# Side-chain changes in a minibinder for a Streptomyces regulator

The surface covered by this binder belongs to a putative stress-induced transcription regulator from Streptomyces. It takes in the N-terminus of the modelled chain, neighbouring helices and nearby loops, mixing nonpolar side chains with charged ones. The binder has 65 residues and three helices. All structures and binding effects described here are computed, not measured, and may be mistaken.

Target sequence: MPDAAAVRRLRGAVRDVLDSHLEGRSARPTSADDINAAATAAPASPRLVVTADGIRGEERWHTEHGGNAALAAIAAEANGLLADNERLGLLRRCATPTCSMLFLAGNKRRKWCTSNICGNRARVARHYERTHTDGVGGI

Starting binder: MSFSIEELIEILKILMEDFPKEYVESYIKELEKFYKESKEKGYSEEEIEQYALKFIALMVKGLLS

Modelled complex:
Amino acid sequence: MPDAAAVRRLRGAVRDVLDSHLEGRSARPTSADDINAAATAAPASPRLVVTADGIRGEERWHTEHGGNAALAAIAAEANGLLADNERLGLLRRCATPTCSMLFLAGNKRRKWCTSNICGNRARVARHYERTHTDGVGGI
Amino acid sequence: MSFSIEELIEILKILMEDFPKEYVESYIKELEKFYKESKEKGYSEEEIEQYALKFIALMVKGLLS
Repeated sequence: MPDAAAVRRLRGAVRDVLDSHLEGRSARPTSADDINAAATAAPASPRLVVTADGIRGEERWHTEHGGNAALAAIAAEANGLLADNERLGLLRRCATPTCSMLFLAGNKRRKWCTSNICGNRARVARHYERTHTDGVGGI
Repeated sequence: MSFSIEELIEILKILMEDFPKEYVESYIKELEKFYKESKEKGYSEEEIEQYALKFIALMVKGLLS
């Protein structure tokens, strides 16, 4: 079980690099180091998956590292987002003044992280599970 | 040793400690539902763990504030 300080450190580092992009400023020097350290603590490996339809690659985390694998997966997602200029260009802040959530806007006109109820994430999660992955970026 | 759903829930609570409690609770319920349904469908523990990690990681774009 990673300690609470480690979880908060990674959260702060990921938030800083995403905020720096949105604000047009440089990220703190330590933010990349903290993200990379989390990824290194439980590194993923590539794995080939063979199906009836062909072969594809995926990343696999090694869960013998316990909850450090979850932090490594978060670090990897942040890195993948930051390395993908198209997806990073879709990053928006929620327009609700008291909401600090970020989301990937599949539609340039989308201004809110959820439909009409900020803070009711269950509705967004059920929509994602039920229908498609359009807002996986939108959560 | 693998991790447990309880460990993932604790990590989520820390990641979302500044969020409204009802929002956090809904995320936890969705994770618990995913675990229960996946076991009922016969997915292996390893597959469930890999999907749960992807679930957590994908929420990073909307969760980390």

Initially, the binder's first helix lies against target Met1, Val7 and Arg11, while its third runs from target Arg60 to Glu77. Binder Phe19 and Tyr23 reach target Met101. Every change below is made in the binder, and each variant is built from and compared with the best design so far.

## Serine at 3, tryptophan at 27, threonine at 65

Serine in place of Phe3, tryptophan in place of Tyr27 and threonine in place of Ser65 appear to impair binding. The small serine loses the ring's packing against target Thr63 and Gly66, a plausible cost. Trp27, in the second helix, makes no lasting contact, and the terminal Thr65 only grazes the target where serine rested on its Ser100. The binder shifts, and the starting design is kept.

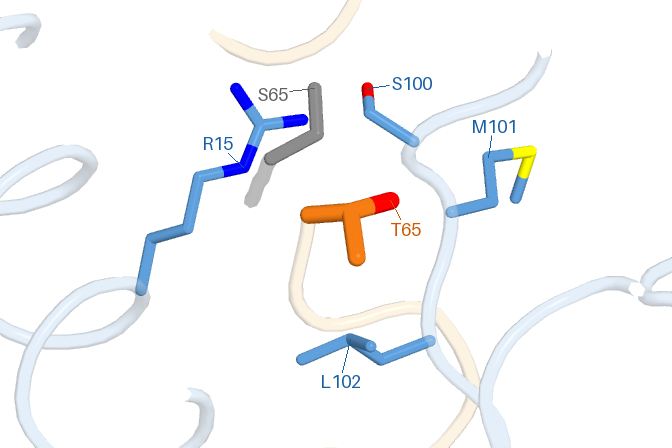
Threonine in place of Ser65 near target Arg15, Ser100 and Met101, with the old side chain gray, the new one orange and target residues blue. Only one of the repeated predictions is pictured each time, with dashes for its possible hydrogen bonds; some don't hold up in repeat predictions, and the text doesn't count them.

## Glutamine at 14 and 23, tyrosine at 19

Glutamine in place of Ile14, tyrosine in place of Phe19 and glutamine in place of Tyr23 are predicted to be strongly affinity-reducing. In the first helix, Gln14 keeps target Ala4 and Val7 but loses Arg8 and a backbone hydrogen bond to Arg11. Tyr19 still packs against target Met101, whereas Gln23 scarcely reaches it. The binder also moves, so the cause cannot be assigned to one change.

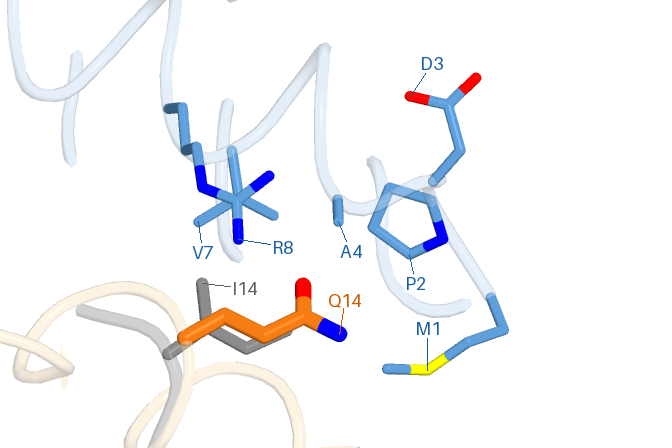
Glutamine in place of Ile14 beside target Ala4, Val7 and Arg8.

## Tyrosine at 15, histidine at 54, leucine at 61

Predicted binding after tyrosine in place of Leu15, histidine in place of Lys54 and leucine in place of Lys61 improves greatly. The larger Tyr15 keeps target Val7 and adds packing against Arg11 and Ile74, spanning two target helices. In the third helix, Leu61 settles against target Glu77 and Ala78, where lysine had only glancing contacts elsewhere. His54 gives up a salt bridge to target Glu58 and packing on Trp61. The binder repositions, and better nonpolar packing probably outweighs those losses. All three changes are carried forward.

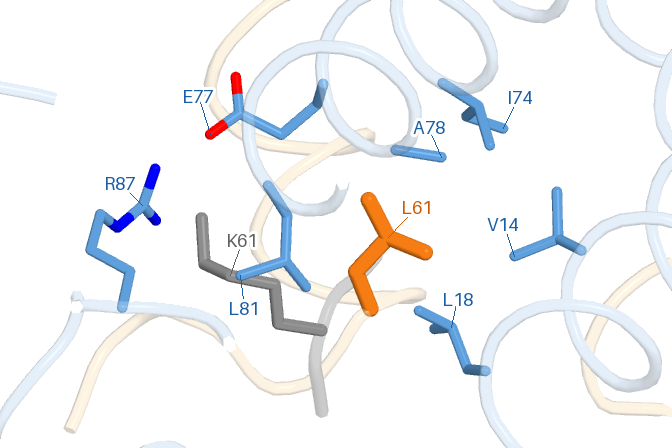
Leucine in place of Lys61 among target Ile74, Glu77, Ala78, Leu81 and Arg87.

## Asparagine at 50, arginine at 61

Asparagine in place of Gln50 and arginine in place of Leu61 appear to weaken binding. Asn50, in the third helix, retains the hydrogen bond to the backbone of target Trp61 but no longer packs on that residue. Arg61 forms a salt bridge with target Glu77, yet leaves Ala78 and approaches the like-charged Arg87. Repulsion may offset the new ion pair, and the binder shifts.

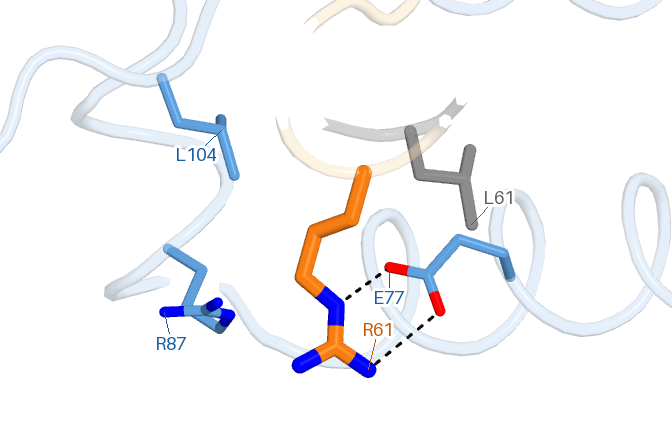
Arginine in place of Leu61 near target Glu77, Arg87 and Leu104, with the old binder laid onto the new pose.

## Isoleucine at 3, asparagine at 50

The prediction for isoleucine in place of Phe3 with asparagine in place of Gln50 is affinity-neutral, and neither is adopted. Isoleucine covers target Thr63 and Gly66 as the ring did, suggesting that nonpolar bulk suffices. Asn50 hydrogen-bonds to the backbone of target Glu59 as well as Trp61. Its tolerance here points to Arg61 as the likelier liability in the preceding variant.

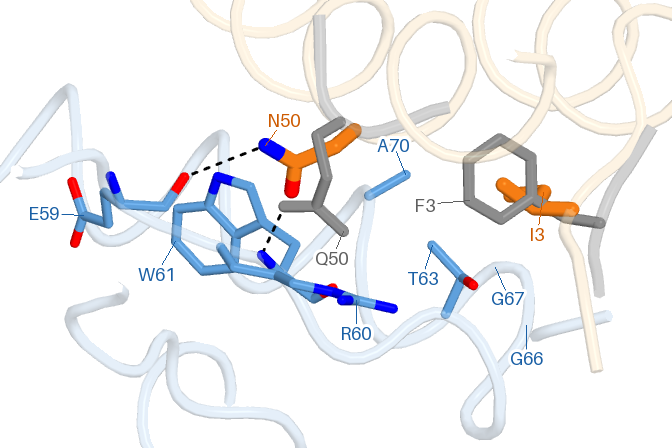
Asparagine in place of Gln50 and isoleucine in place of Phe3, with target Glu59, Arg60, Trp61, Thr63 and Gly66.

## Asparagine at 50, glutamine at 62

Modelled binding after asparagine in place of Gln50 and glutamine in place of Gly62 remains comparable. Asn50 again holds the backbone of target Trp61. In the C-terminal loop, where glycine made little contact, Gln62 packs on target Met101 and Leu102 and hydrogen-bonds to the latter's backbone. Binder Glu17 and Phe19 meanwhile lose some packing, perhaps cancelling the gain.

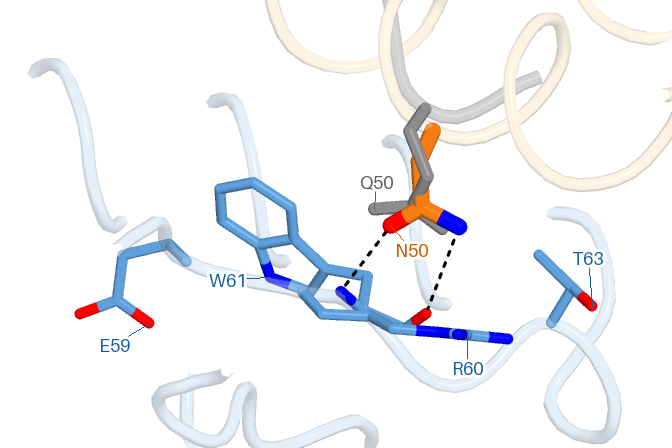
Asparagine in place of Gln50 beside target Arg60 and Trp61.

## Lysine at 54, isoleucine at 65

Lysine in place of His54 and isoleucine in place of Ser65 appear to have no effect on binding. The restored lysine forms a salt bridge with target Glu77, which histidine only brushed, while Ile65 loses serine's hydrogen bond to target Arg110. These effects may balance, but the result suggests that histidine was not the main source of the earlier predicted gain.

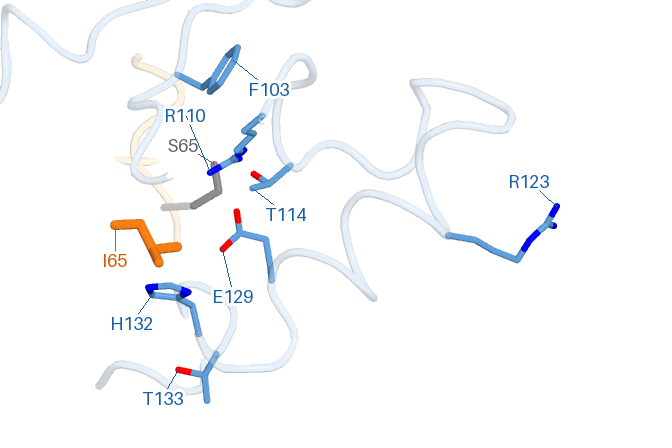
Isoleucine in place of Ser65 near target Arg110 and Glu129.

## Phenylalanine at 10, asparagine at 50

Phenylalanine in place of Glu10 and asparagine in place of Gln50 are computed to be affinity-neutral. In the first helix, the ring extends glutamate's contact with target Met1 to Ala4. However, binder Glu7 and Ile11 loosen their hold on that methionine, and Asn50 again gives up packing on target Trp61. The pair is not retained.

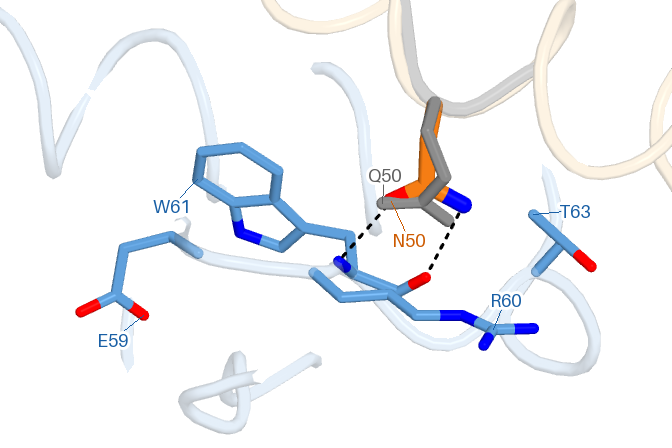
Asparagine in place of Gln50, with target Glu59, Arg60, Trp61 and Thr63.

## Tryptophan at 33, tyrosine at 60

Predicted binding after tryptophan in place of Lys33 and tyrosine in place of Val60 deteriorates sharply. Trp33 gives the second helix a new contact with target Arg121, and Tyr60 packs on target Ile74 as valine did. Nearby, binder Ala57 loses target Ile74 and binder Leu58 loses target Glu77. The tyrosine may be too bulky to let the third helix sit closely, although it is not tested alone.

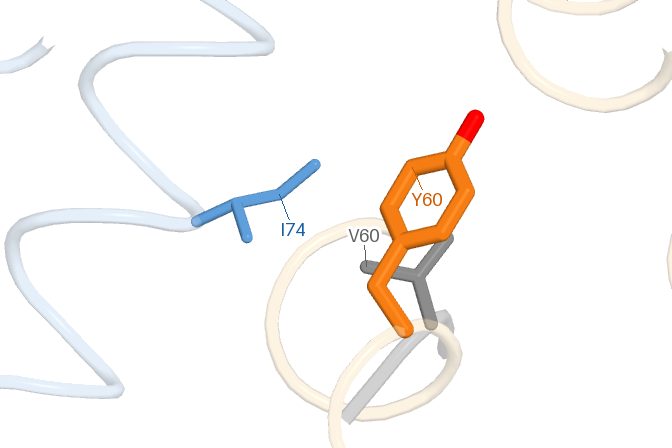
Tyrosine in place of Val60 against target Ile74.

## Methionine at 10, aspartate at 14, asparagine at 43

Methionine in place of Glu10, aspartate in place of Ile14 and asparagine in place of Tyr43 appear to leave binding unchanged. Met10 keeps target Met1, and loop position 43 has no stable contact before or after. Asp14 sheds the same contacts with target Arg8 and Arg11 as glutamine did. That loss alone therefore seems unlikely to explain the glutamine variant's large predicted decline, though new second-helix contacts with target Ser115, Asn116 and Ile117 may compensate here.

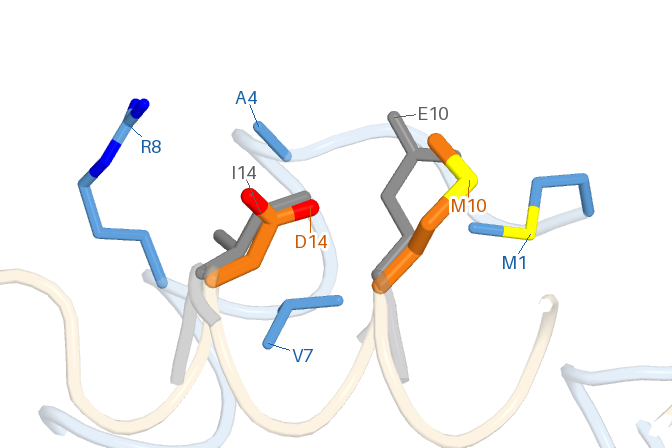
Aspartate in place of Ile14 and methionine in place of Glu10, with target Met1, Ala4, Val7 and Arg8.

## Phenylalanine at 10, serine at 20

The prediction for phenylalanine in place of Glu10 with serine in place of Pro20 is affinity-enhancing. Phe10 again covers target Met1 and Ala4, nonpolar neighbours suited to a ring. Neither proline nor serine at loop position 20 makes steady contact, but binder Glu22 now reaches target Ile117. Serine may relax the loop leading into the second helix. Because Phe10 brought no predicted gain alongside Asn50, the credit cannot go to the ring alone. Both changes are carried forward.

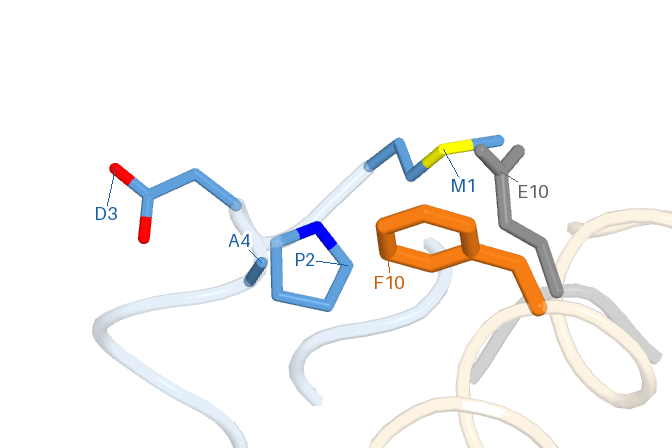
Phenylalanine in place of Glu10 beside target Met1 and Ala4.

## Histidine at 23, arginine at 61

Modelled binding after histidine in place of Tyr23 and arginine in place of Leu61 deteriorates. By now, Tyr23 in the second helix covers target Cys99, Met101, Cys113, Ser115 and Ile117, and the smaller histidine loses Cys99 and Ser115. Arg61 again trades target Ala78 for a salt bridge to Glu77, close to the positive Arg87. The binder shifts, and either change could contribute.

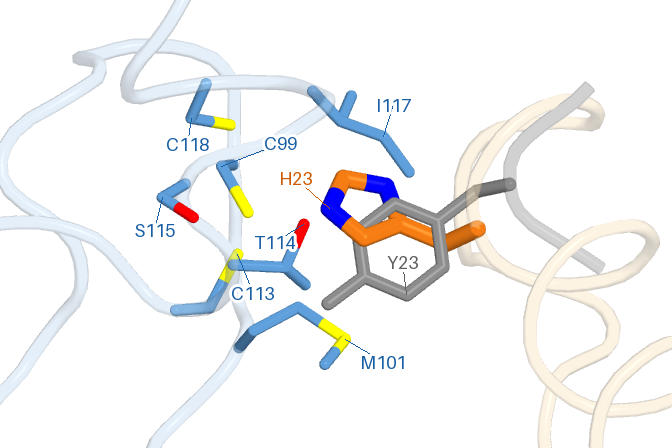
Histidine in place of Tyr23, with target Cys99, Met101, Cys113, Ser115 and Ile117.

## Asparagine at 1, histidine at 62

Asparagine in place of the binder's Met1 and histidine in place of Gly62 appear to impair binding. Asn1 loses faint contacts around target Thr63, and His62, like glycine, only skims target Leu102 to Leu104. These small differences explain little, but elsewhere binder Phe19 loses target Ser100 and binder Tyr23 loses target Cys99 and Cys113.

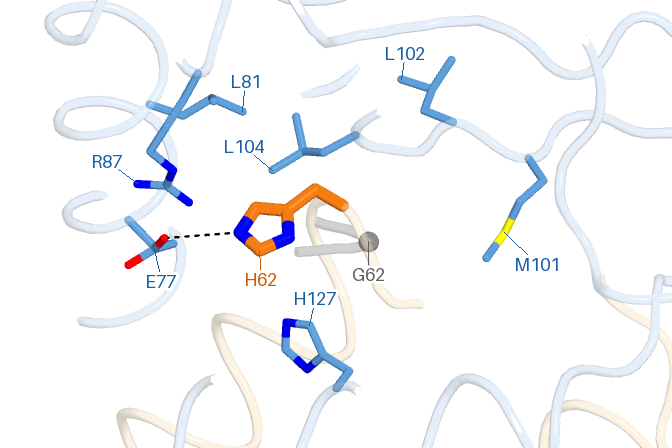
Histidine in place of Gly62 near target Met101, Leu102 and Leu104.

## Lysine at 1, tyrosine at 16, methionine at 62

Lysine in place of the binder's Met1, tyrosine in place of Met16 and methionine in place of Gly62 are predicted to be affinity-reducing. Tyr16, late in the first helix, turns a marginal contact with target Met101 into packing, while Lys1 and Met62 remain peripheral. The binder moves and its Phe3 leaves target Thr63 and Gly66, which may cost more than the tyrosine adds.

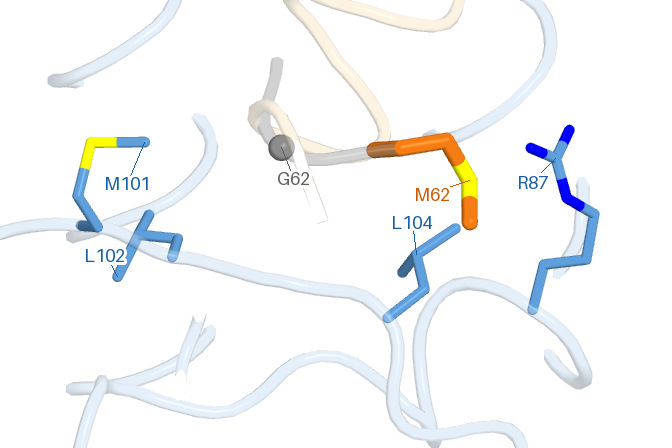
Methionine in place of Gly62 near target Arg87, Met101, Leu102 and Leu104.

## Leucine at 15, histidine at 23

Computed binding after leucine in place of Tyr15 and histidine in place of Tyr23 declines. Leucine keeps target Val7 and Arg11 but loses Ile74 and the backbone hydrogen bond to Arg15. His23 again misses target Cys99 and Ser115. Both shorter side chains cover less surface, consistent with a role for tyrosine's reach, although their effects cannot be separated.

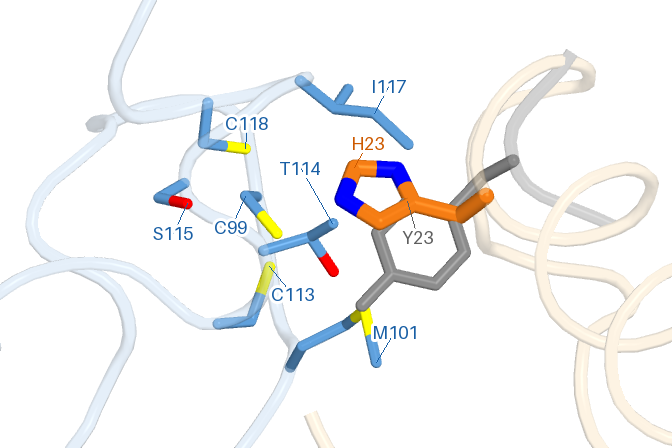
Histidine in place of Tyr23 beside the target segments carrying Cys99, Met101, Cys113 and Ile117.

## Tryptophan at 23, valine at 27

Tryptophan in place of Tyr23 and valine in place of Tyr27 appear to weaken binding. Trp23 retains target Met101 and Ile117 and gains Thr114, but loses Cys99, Cys113 and Ser115. Val27 drops its predecessor's light contacts. With both smaller and larger rings at position 23 found in less favorable variants, shape seems to matter more than size.

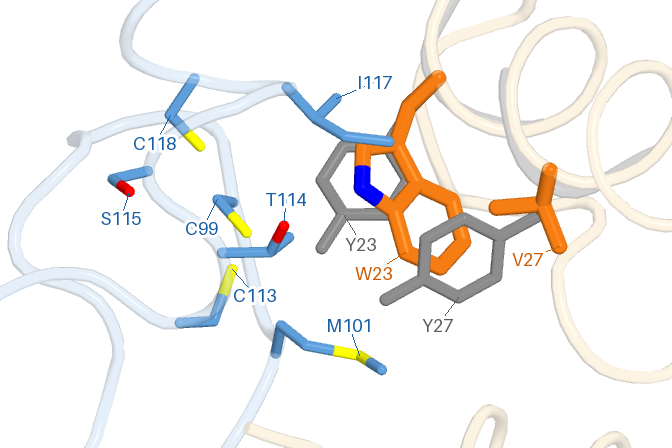
Tryptophan in place of Tyr23 and valine in place of Tyr27, with target Cys99, Met101, Cys113, Thr114 and Ile117.

## Leucine at 26, asparagine at 58, tryptophan at 61

Leucine in place of Ser26, asparagine in place of Leu58 and tryptophan in place of Leu61 are modelled as affinity-reducing. Leu26 loses serine's slight contact with target Ile117. In the third helix, Asn58 largely withdraws from target Glu77, and Trp61 exchanges target Ala78 for Leu81. The two leucines may simply fit this helix better. Binder Tyr15 and Asp18 also lose their bonds to target Arg15.

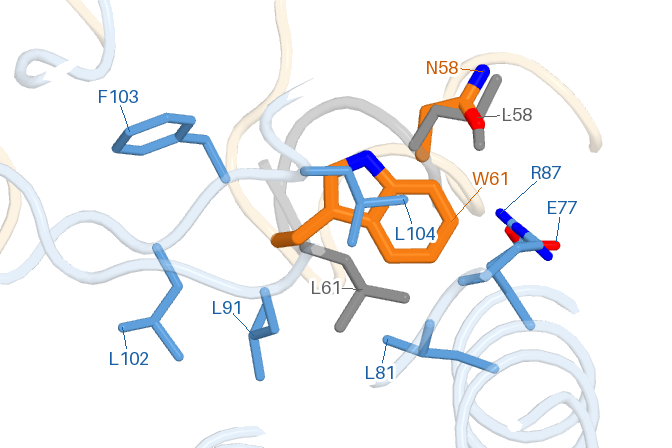
Tryptophan in place of Leu61 and asparagine in place of Leu58, with target Glu77, Leu81 and Arg87.

## The final design and the target's preferences

The best design overall carries Phe10, Tyr15, Ser20, His54 and Leu61. It is predicted to bind far better than the starting design, with a confidently modelled interface.

Final binder: MSFSIEELIFILKIYMEDFSKEYVESYIKELEKFYKESKEKGYSEEEIEQYALHFIALMVLGLLS

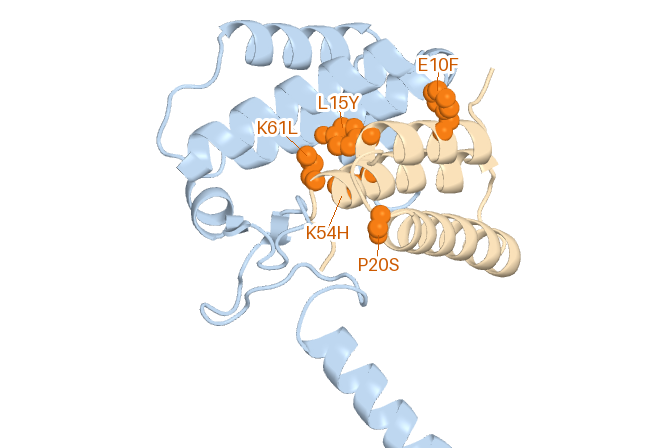
The final complex, with the target pale blue, the binder pale orange and side chains that differ from the start as orange spheres.

Although no change is tested singly, the predictions favor close packing across three regions. Along the target's N-terminal helix, they favor Phe10 over target Met1 and Ala4, supported by binder Ile11, and Tyr15 reaching from target Val7 and Arg11 to Ile74. Binder Glu17 and Asp18 supply negative charge for target Arg8, Arg11 and Arg15. Around target Met101 and Ile117, they favor tyrosine at position 23, with Phe19 alongside. Across target Ala69 to Ala78, they favor compact nonpolar side chains, as in binder Leu53, Ala57, Leu58, Val60 and Leu61.

At the edges, position 3 appears to need nonpolar bulk, and position 50 accepts either amide for its hydrogen bond to the backbone of target Trp61. Position 54 tolerates histidine or lysine. The predictions argue against positive charge at position 61 near target Arg87, large rings at 60 or 61, and replacing Tyr23. An added salt bridge or peripheral contact is not expected to help if the central packing is lost in exchange.